Client: The target is an HTH cro/C1-type domain-containing protein: MSERLANSLKDERARLNLTQADLATLVGVSRKTINTVENEVFVPSALLALKLAAALGKPVEAVFRVEYG

The starting antibody Fv, numbered sequentially along each chain, is: VH: QVQLVQSGAEVKKPGASVKVSCKASGYTSKYYFMHWVRQAPGQGLEWIGYIDSVDGDTYYNQKFKNRVTMTRDTSTSTAYMELSRLRSEDTAVYYCAREEVDPYMLFSKEIIWGQGTTLTVSS VL: DIQMTQSPSSLSASVGDRVTITCKASQSVTTFVGSFLNWYQQKPGKAPKLLIYAASSLASGVPSRFSGSGSGTDFTLTISPVQAEDFATYYCQQYYEDPITFGAGTKLELK

Co-folded model of the target and the binder:
């Protein structure tokens, strides 16, 4: 059992009608980067997490959370 | 270290299909992207697409979108690329390239290439 | 698509020389997280080998005589001093935007 950084990225970008590519452009990363964060493969830096949350119009804790499996 | 071994050379006629395999051996992470890249004789490198190890989603260069299918079999650690409706300009060496993903590094520092599979398409 | 233009297409050098290869992207491949640019070495009959990732970081096992620099649209691979095993073709690659694209290559030949 390990900790993980869970996220609501897919739901939040769907709320804004954004594709992964759209969100990537807004934040300044590749679409592949967005996909790896969404799938919990890559753990973003605090800066990237804050920029993602800002792009989605939400506080960071509404988009990301620590979960224990 | 991970090694990638590809299937052997193929000779095909125009209109046929080819399926190239890429088998990983050695100890490796579960998180990777398998890219396919080709190189026509005397030419540079051309990206075909990749398959995501986590969800199996594929991302193809639009040039090949309707002719390429990438799959993987996690039980045998083998990735596949199938190219259909072959033409003479598909004559090339086809490489698989495994991009290892580190959960704490944004940029991959390790990309492992197979030995290449020569495809000849001629009448 | 992002086009990658390498120059020169070929160059000749002697062992011990300093050589510089350039790569220009048709649009920026650099953001606040870094540059989405790799350099590869390819010898005849062999698969490419990653030399430099993120424009300036050495890949595992690559000697420090290889270095990468640049940002935005303009990137440089430097080899100093050139060794006998460095005669090969070098490719830059952007991976910021799909489709991933490569430069046409620069062939480094023994003078």
């Amino acid at each position: 059992m390990s900790e993980r950084l869970a996220n609501s990225l897919k739901d939040e970008r769907a709320r804004l009608n954004l594709t992964q590519a759209d969100l990537a452009t807004l934040v300044g990363v590749s679409r592949k980067t967005i996909n790896t964060v969404e799938n919990e493969v890559f753990v973003p830096s605090a800066l990237l997490a804050l920029k993602l949350a800002a792009a989605l119009g939400k506080p960071v804790e509404a988009v990301f959370r620590v979960e224990y499996g | 270290q991970v090694q990638l071994v590809q299937s052997g050379a193929e000779v095909k006629k125009p209109g046929a299909s080819v399926k190239v395999s890429c088998k990983a051996s050695g100890y490796t992470s579960k998180y990777y992207f398998m890219h396919w890249v080709r190189q026509a004789p005397g030419q540079g490198l051309e990206w075909i697409g990749y398959i995501d190890s986590v969800d199996g989603d594929t991302y193809y260069n639009q040039k090949f979108k309707n002719r390429v299918t990438m799959t993987r079999d996690t039980s045998t650690s083998t990735a596949y690329m199938e190219l259909s409706r072959l033409r003479s300009e598909d004559t090339a060496v086809y490489y698989c390239a495994r991009e290892e993903v580190d959960p704490y590094m944004l940029f991959s520092k390790e990309i492992i290439w197979g030995q290449g599979t020569t495809l000849t398409v001629s009448s | 698509d992002i086009q990658m233009t390498q120059s020169p297409s070929s160059l000749s050098a002697s062992v011990g020389d300093r050589v510089t290869i350039t790569c220009k992207a048709s649009q920026s491949v650099t953001t606040f997280v870094g540059s989405f640019l790799n350099w590869y070495q390819q010898k005849p009959g062999k698969a490419p080998k990653l030399l430099i990732y993120a424009a300036s970081s050495l890949a595992s096992g690559v000697p420090s005589r290889f270095s990468g620099s640049g940002s935005g649209t303009d990137f440089t691979l430097t080899i100093s001093p050139v060794q006998a095993e460095d005669f090969a073709t070098y490719y830059c690659q952007q991976y910021y935007e799909d489709p991933i694209t490569f430069g046409a290559g620069t062939k480094l030949e023994l003078k």

Consultant: All structures and outcomes here come from computed models of the interface, not from measurement.

Client: Do light-chain T31A and F32R together make this binder stickier to the target?

Consultant: Light-chain Thr31 hydrogen-bonds to the backbone of target Gly28, and light-chain Phe32 rests against target Val27, Leu47 and Lys51. The pair is predicted to be far less sticky, so the start remains the incumbent. No reliable pose emerges. Losing a hydrogen bond and bringing a positive charge near Lys51 could both contribute.

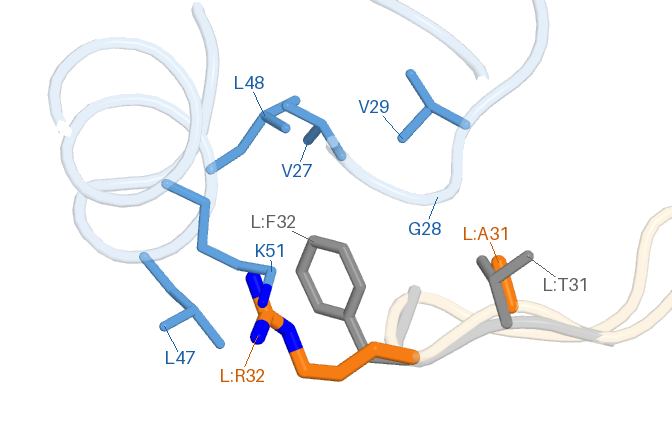
Light-chain T31A and F32R laid onto the earlier pose near target Gly28, Leu47 and Lys51, with old side chains gray, new ones orange and target residues blue. Each close-up shows one of several predicted models, with close polar atoms joined by dashes; only those that persist from model to model count as bonds in the text.

Client: Does light-chain Y96L favour or disfavour binding?

Consultant: This CDR-L3 tyrosine touches target Val29. The edit favours predicted binding and becomes the incumbent. Leucine keeps that contact, while heavy-chain Val54 meets target Asn39 and heavy-chain Tyr59 hydrogen-bonds to target Gln20. A smaller nonpolar side chain may let the Fv settle better.

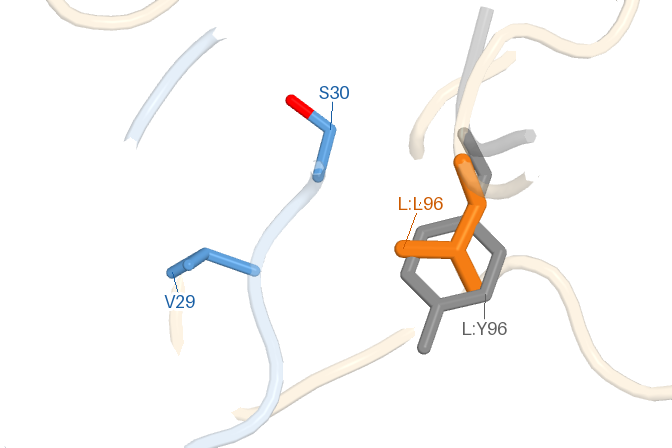
Light-chain Y96L beside target Val29 and Ser30.

Client: Light-chain F32V: keep or toss?

Consultant: In the incumbent, this CDR-L1 ring covers target Leu47, Leu48 and Lys51. Toss; modelled binding worsens. Valine reaches only Lys51, and both heavy-chain contacts from the previous step disappear. It probably uncovers the leucines while offering nothing in return.

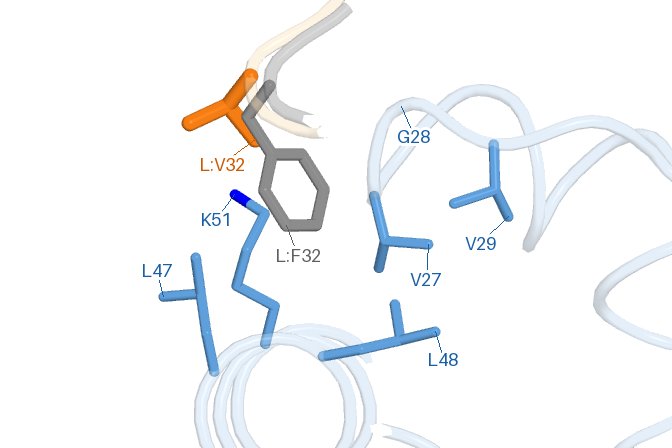
Light-chain F32V near target Leu47, Leu48 and Lys51.

Client: Do heavy-chain D102K and P103I render the binder less effective?

Consultant: In CDR-H3, Asp102 grazes target Phe42, and Pro103 shares a backbone hydrogen bond with target Val43. Yes, less effective in the prediction, so neither stays. Lysine also only grazes Phe42, while isoleucine keeps the bond and adds packing against Val43. Charge reversal or the loss of proline's rigidity might be responsible, but this step cannot separate them.

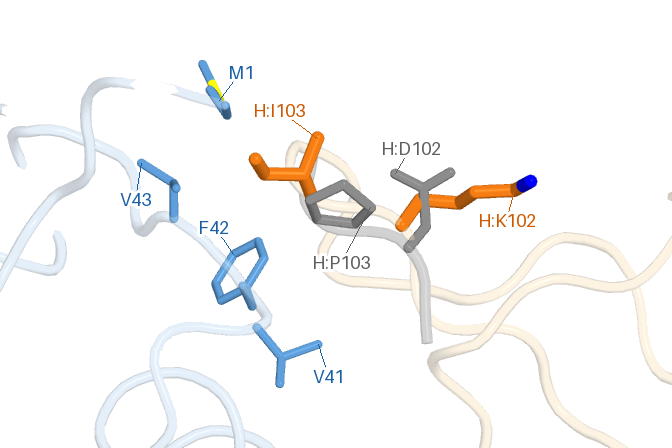
Heavy-chain D102K and P103I with target Val41, Phe42 and Val43.

Client: Say whether heavy-chain D102W hurts or helps.

Consultant: The aspartate only skims target Phe42. Replacing it hurts predicted binding, and the incumbent stands. Tryptophan scarcely reaches target Val41 and Phe42, so the contacts do not explain the loss.

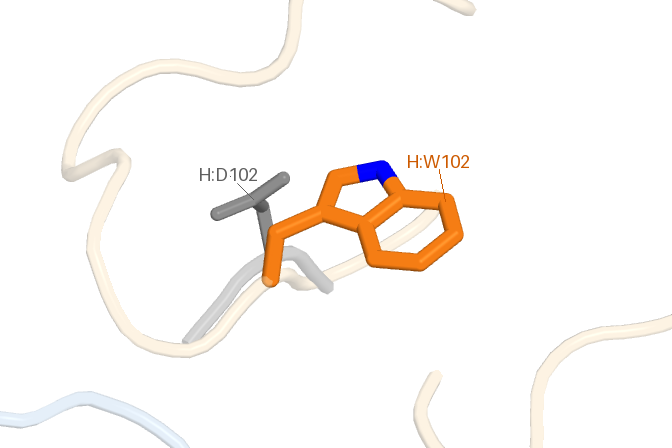
Heavy-chain D102W, with no target residue close enough to draw.

Client: Does heavy-chain D52F raise, lower or preserve binding?

Consultant: This CDR-H2 aspartate hydrogen-bonds to target Asn35. The edit greatly raises computed binding and joins the incumbent. Phenylalanine lies across Asn35, Thr36 and Asn39 on a target helix. Heavy-chain Asp55 gains packing against Asn39, and heavy-chain Asp57 forms a salt bridge with target Arg31, although contacts with target Gln20 and Ser30 go. Broad coverage of the helix, with the new salt bridge, seems to outweigh the lost bonds.

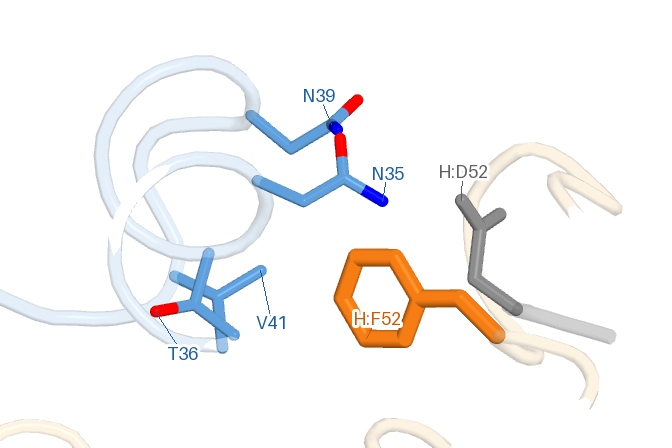
Heavy-chain D52F with target Asn35, Thr36 and Asn39.

Client: Do heavy-chain F33Y and L106F make it stickier?

Consultant: Heavy-chain Phe33 sits against target Lys32 and Thr36, and heavy-chain Leu106 against target Phe42. No, the model is about equally sticky, and neither edit is kept. Tyrosine retains Lys32 and trades Thr36 for a hydrogen bond to target Asn35. The new phenylalanine adds target Val29 and Thr33. However, heavy-chain Phe52 leaves Asn35 and light-chain Phe36 leaves Val29, so gains and losses may cancel.

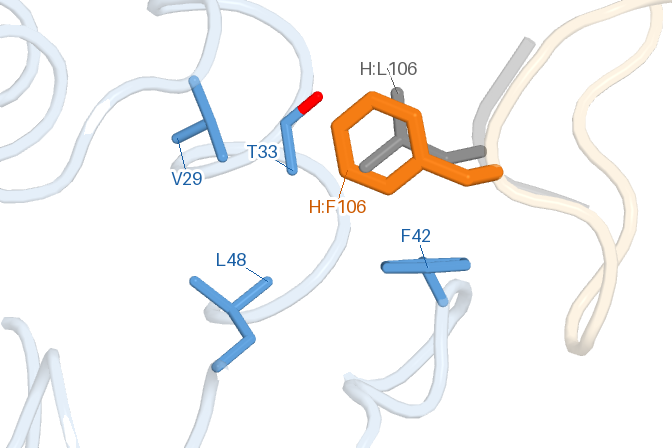
Heavy-chain L106F among target Val29, Thr33, Phe42 and Leu48.

Client: Comment on whether heavy-chain D55N favours or disfavours binding.

Consultant: This CDR-H2 aspartate hydrogen-bonds to target Asn35 and Asn39. The edit disfavours predicted binding and is dropped. Asparagine hardly meets either, and heavy-chain Asp57 exchanges its salt bridge for a hydrogen bond to Asn35. A carboxylate, with two accepting oxygens, probably suits these target amides better.

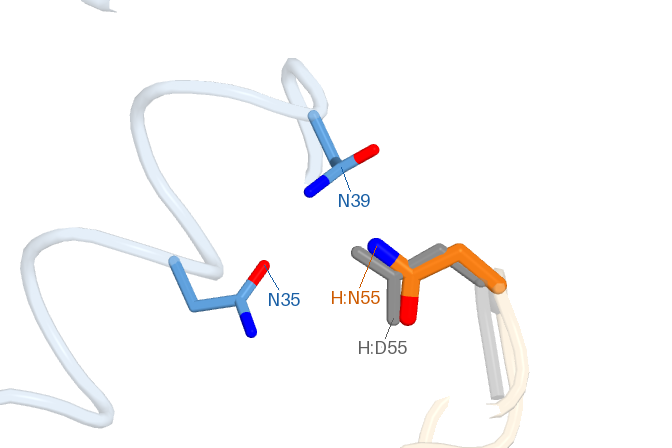
Heavy-chain D55N beside target Asn35 and Asn39.

Client: Heavy-chain D102E: keep or toss?

Consultant: The aspartate still just brushes target Phe42. Either; predicted binding is essentially unaffected, so the incumbent stays. Glutamate makes the same marginal contact. Given the lysine and tryptophan steps, negative charge may matter here, though no direct partner is evident.

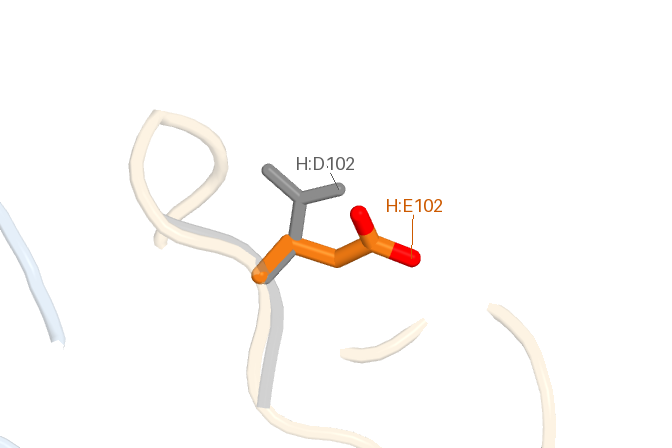
Heavy-chain D102E, with no target residue near enough to show.

Client: Does heavy-chain F33D render the binder less effective?

Consultant: This CDR-H1 ring leans on target Lys32 and Thr36. Yes, it is modelled as less effective, and phenylalanine stays. Aspartate gains a salt bridge with Lys32 but loses Thr36, and heavy-chain Tyr50 and Asp55 lose packing. Heavy-chain Glu99 already pairs with that lysine, so a second acid may not repay the cost of shedding water.

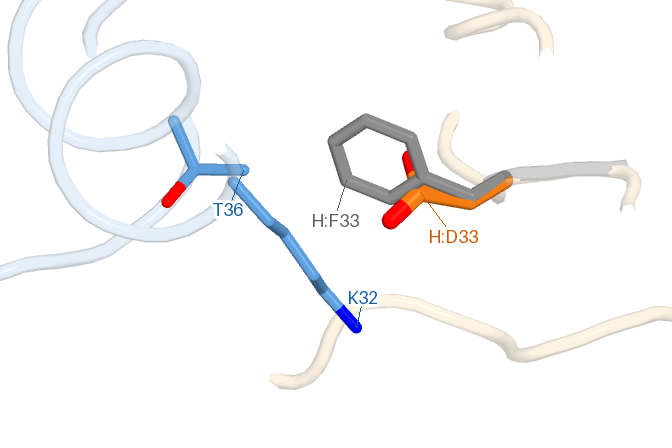
Heavy-chain F33D with target Lys32 and Thr36.

Client: Does heavy-chain D57W hurt or help?

Consultant: This aspartate forms the CDR-H2 salt bridge with target Arg31. The edit hurts computed binding and is set aside. Tryptophan lies against the arginine, but that contact apparently cannot replace the charge pairing.

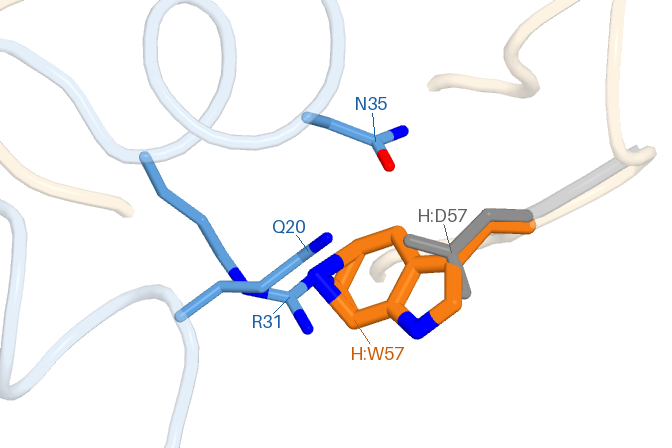
Heavy-chain D57W near target Gln20, Arg31 and Asn35.

Client: Indicate whether heavy-chain H35Q raises, lowers or preserves binding.

Consultant: This CDR-H1 histidine contacts target Lys32. The edit roughly preserves predicted binding, leaving the incumbent unchanged. Glutamine scarcely reaches the lysine, which suggests that this contact contributes little.

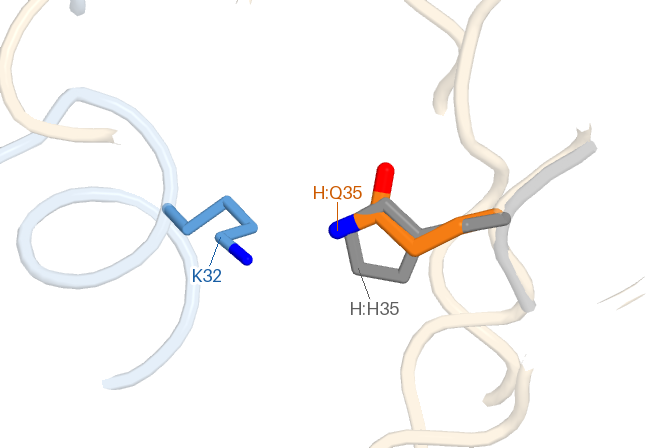
Heavy-chain H35Q beside target Lys32.

Client: Does light-chain F32I make the binder stickier?

Consultant: The phenylalanine spans target Leu47, Leu48 and Lys51. No, it is predicted to be less sticky and is not kept. Isoleucine holds Leu47 and Lys51 but misses Leu48, and heavy-chain Asp55 loses packing against target Asn39. Like valine, it seems to give up coverage without compensation.

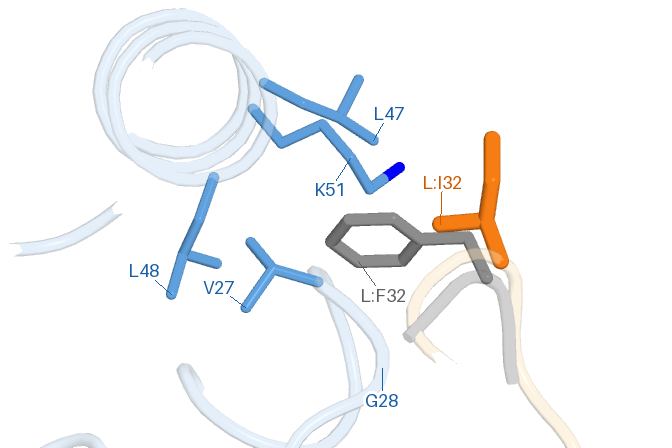
Light-chain F32I near target Leu47, Leu48 and Lys51.

Client: Do heavy-chain Y31G and light-chain F32S favour or disfavour binding?

Consultant: The tyrosine touches target Val41, and the phenylalanine covers the same leucines and lysine. The pair does neither in the prediction, so the incumbent holds. Glycine keeps little contact, but serine hydrogen-bonds to target Lys51, and heavy-chain Lys30 meets Val41 and bonds to the backbone of target Glu40. These additions may offset the lost packing, though neither edit is shown to be neutral alone.

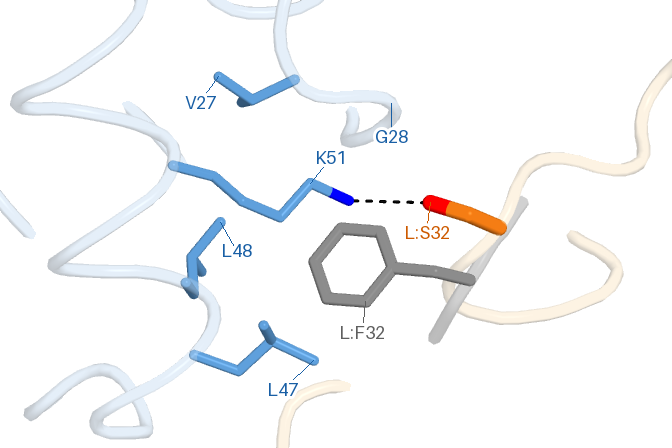
Light-chain F32S near target Leu47, Leu48 and Lys51.

Client: Heavy-chain V101D with light-chain F32V: keep or toss?

Consultant: The CDR-H3 valine nestles against target Thr36 and Val41, and the phenylalanine against target Leu47, Leu48 and Lys51. Toss; predicted binding worsens sharply. There is no dependable pose to read. F32V alone is unfavourable in an earlier incumbent, and a charge in a largely nonpolar spot plausibly adds to the cost.

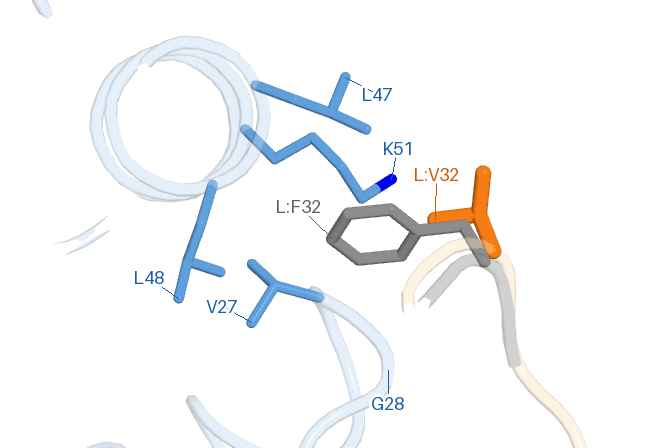
Light-chain F32V with target Val27, Leu47, Leu48 and Lys51.

Client: Do light-chain F32V and V33F render the binder less effective?

Consultant: Light-chain Phe32 covers target Leu47, Leu48 and Lys51, while its neighbour Val33 touches only target Val29. No, the pair is predicted to be more effective and joins the incumbent. The new valine contacts Leu47 and Lys51, and the new phenylalanine spans all four residues. Heavy-chain Leu106 also gains target Thr33. Moving the ring one position along seems to cover the patch more fully, although no variant isolates V33F.

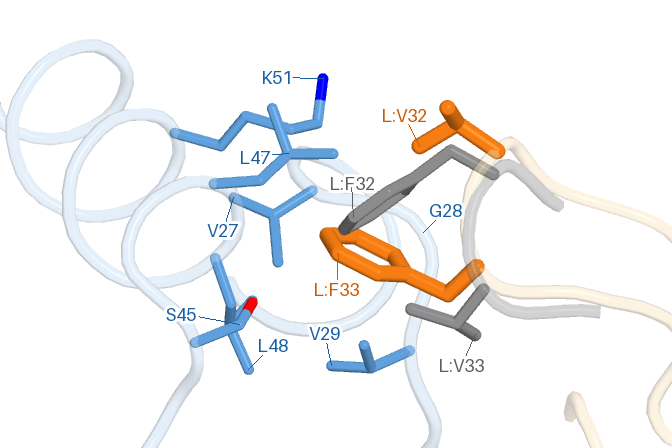
Light-chain F32V and V33F with target Val29, Leu47, Leu48 and Lys51.

Client: Which design ranks best overall?

Consultant: The one carrying heavy-chain D52F and light-chain F32V, V33F and Y96L. It has a confidently modelled interface and is predicted to bind far better than the start: VH: QVQLVQSGAEVKKPGASVKVSCKASGYTSKYYFMHWVRQAPGQGLEWIGYIFSVDGDTYYNQKFKNRVTMTRDTSTSTAYMELSRLRSEDTAVYYCAREEVDPYMLFSKEIIWGQGTTLTVSS VL: DIQMTQSPSSLSASVGDRVTITCKASQSVTTVFGSFLNWYQQKPGKAPKLLIYAASSLASGVPSRFSGSGSGTDFTLTISPVQAEDFATYYCQQYLEDPITFGAGTKLELK

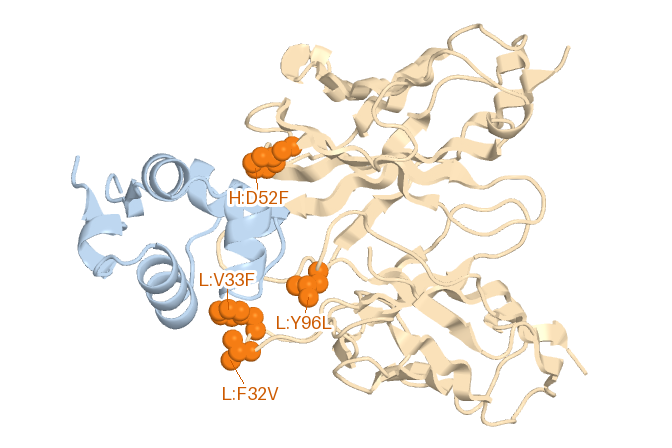
The whole final complex, with the target pale blue, the binder pale orange and side chains that differ from the start as orange spheres.

Client: What does this target want from a binder?

Consultant: Along the target helix from Arg31 to Asn39, the predictions favour rings at heavy-chain 33 and 52, flanked by well-placed acids. Heavy-chain Asp55 bonds to target Asn35 and Asn39, and heavy-chain Asp57 pairs with target Arg31. Heavy-chain Glu99 pairs with target Lys32, though no step varies it.

At target Val41 to Val43, the favoured models use nonpolar CDR-H3 side chains and a backbone hydrogen bond from heavy-chain 103, with an acid at heavy-chain 102. Around target Val29, Leu47, Leu48 and Lys51, they favour hydrophobic cover, best supplied here by light-chain Val32, Phe33 and Leu96.

They argue against removing the acids at heavy-chain 55, 57 or 102, or putting aspartate at heavy-chain 33. Charges at heavy-chain 101 and light-chain 32 also look risky, though only paired edits suggest it. Shrinking light-chain Phe32 is disfavoured unless other contacts make up for it.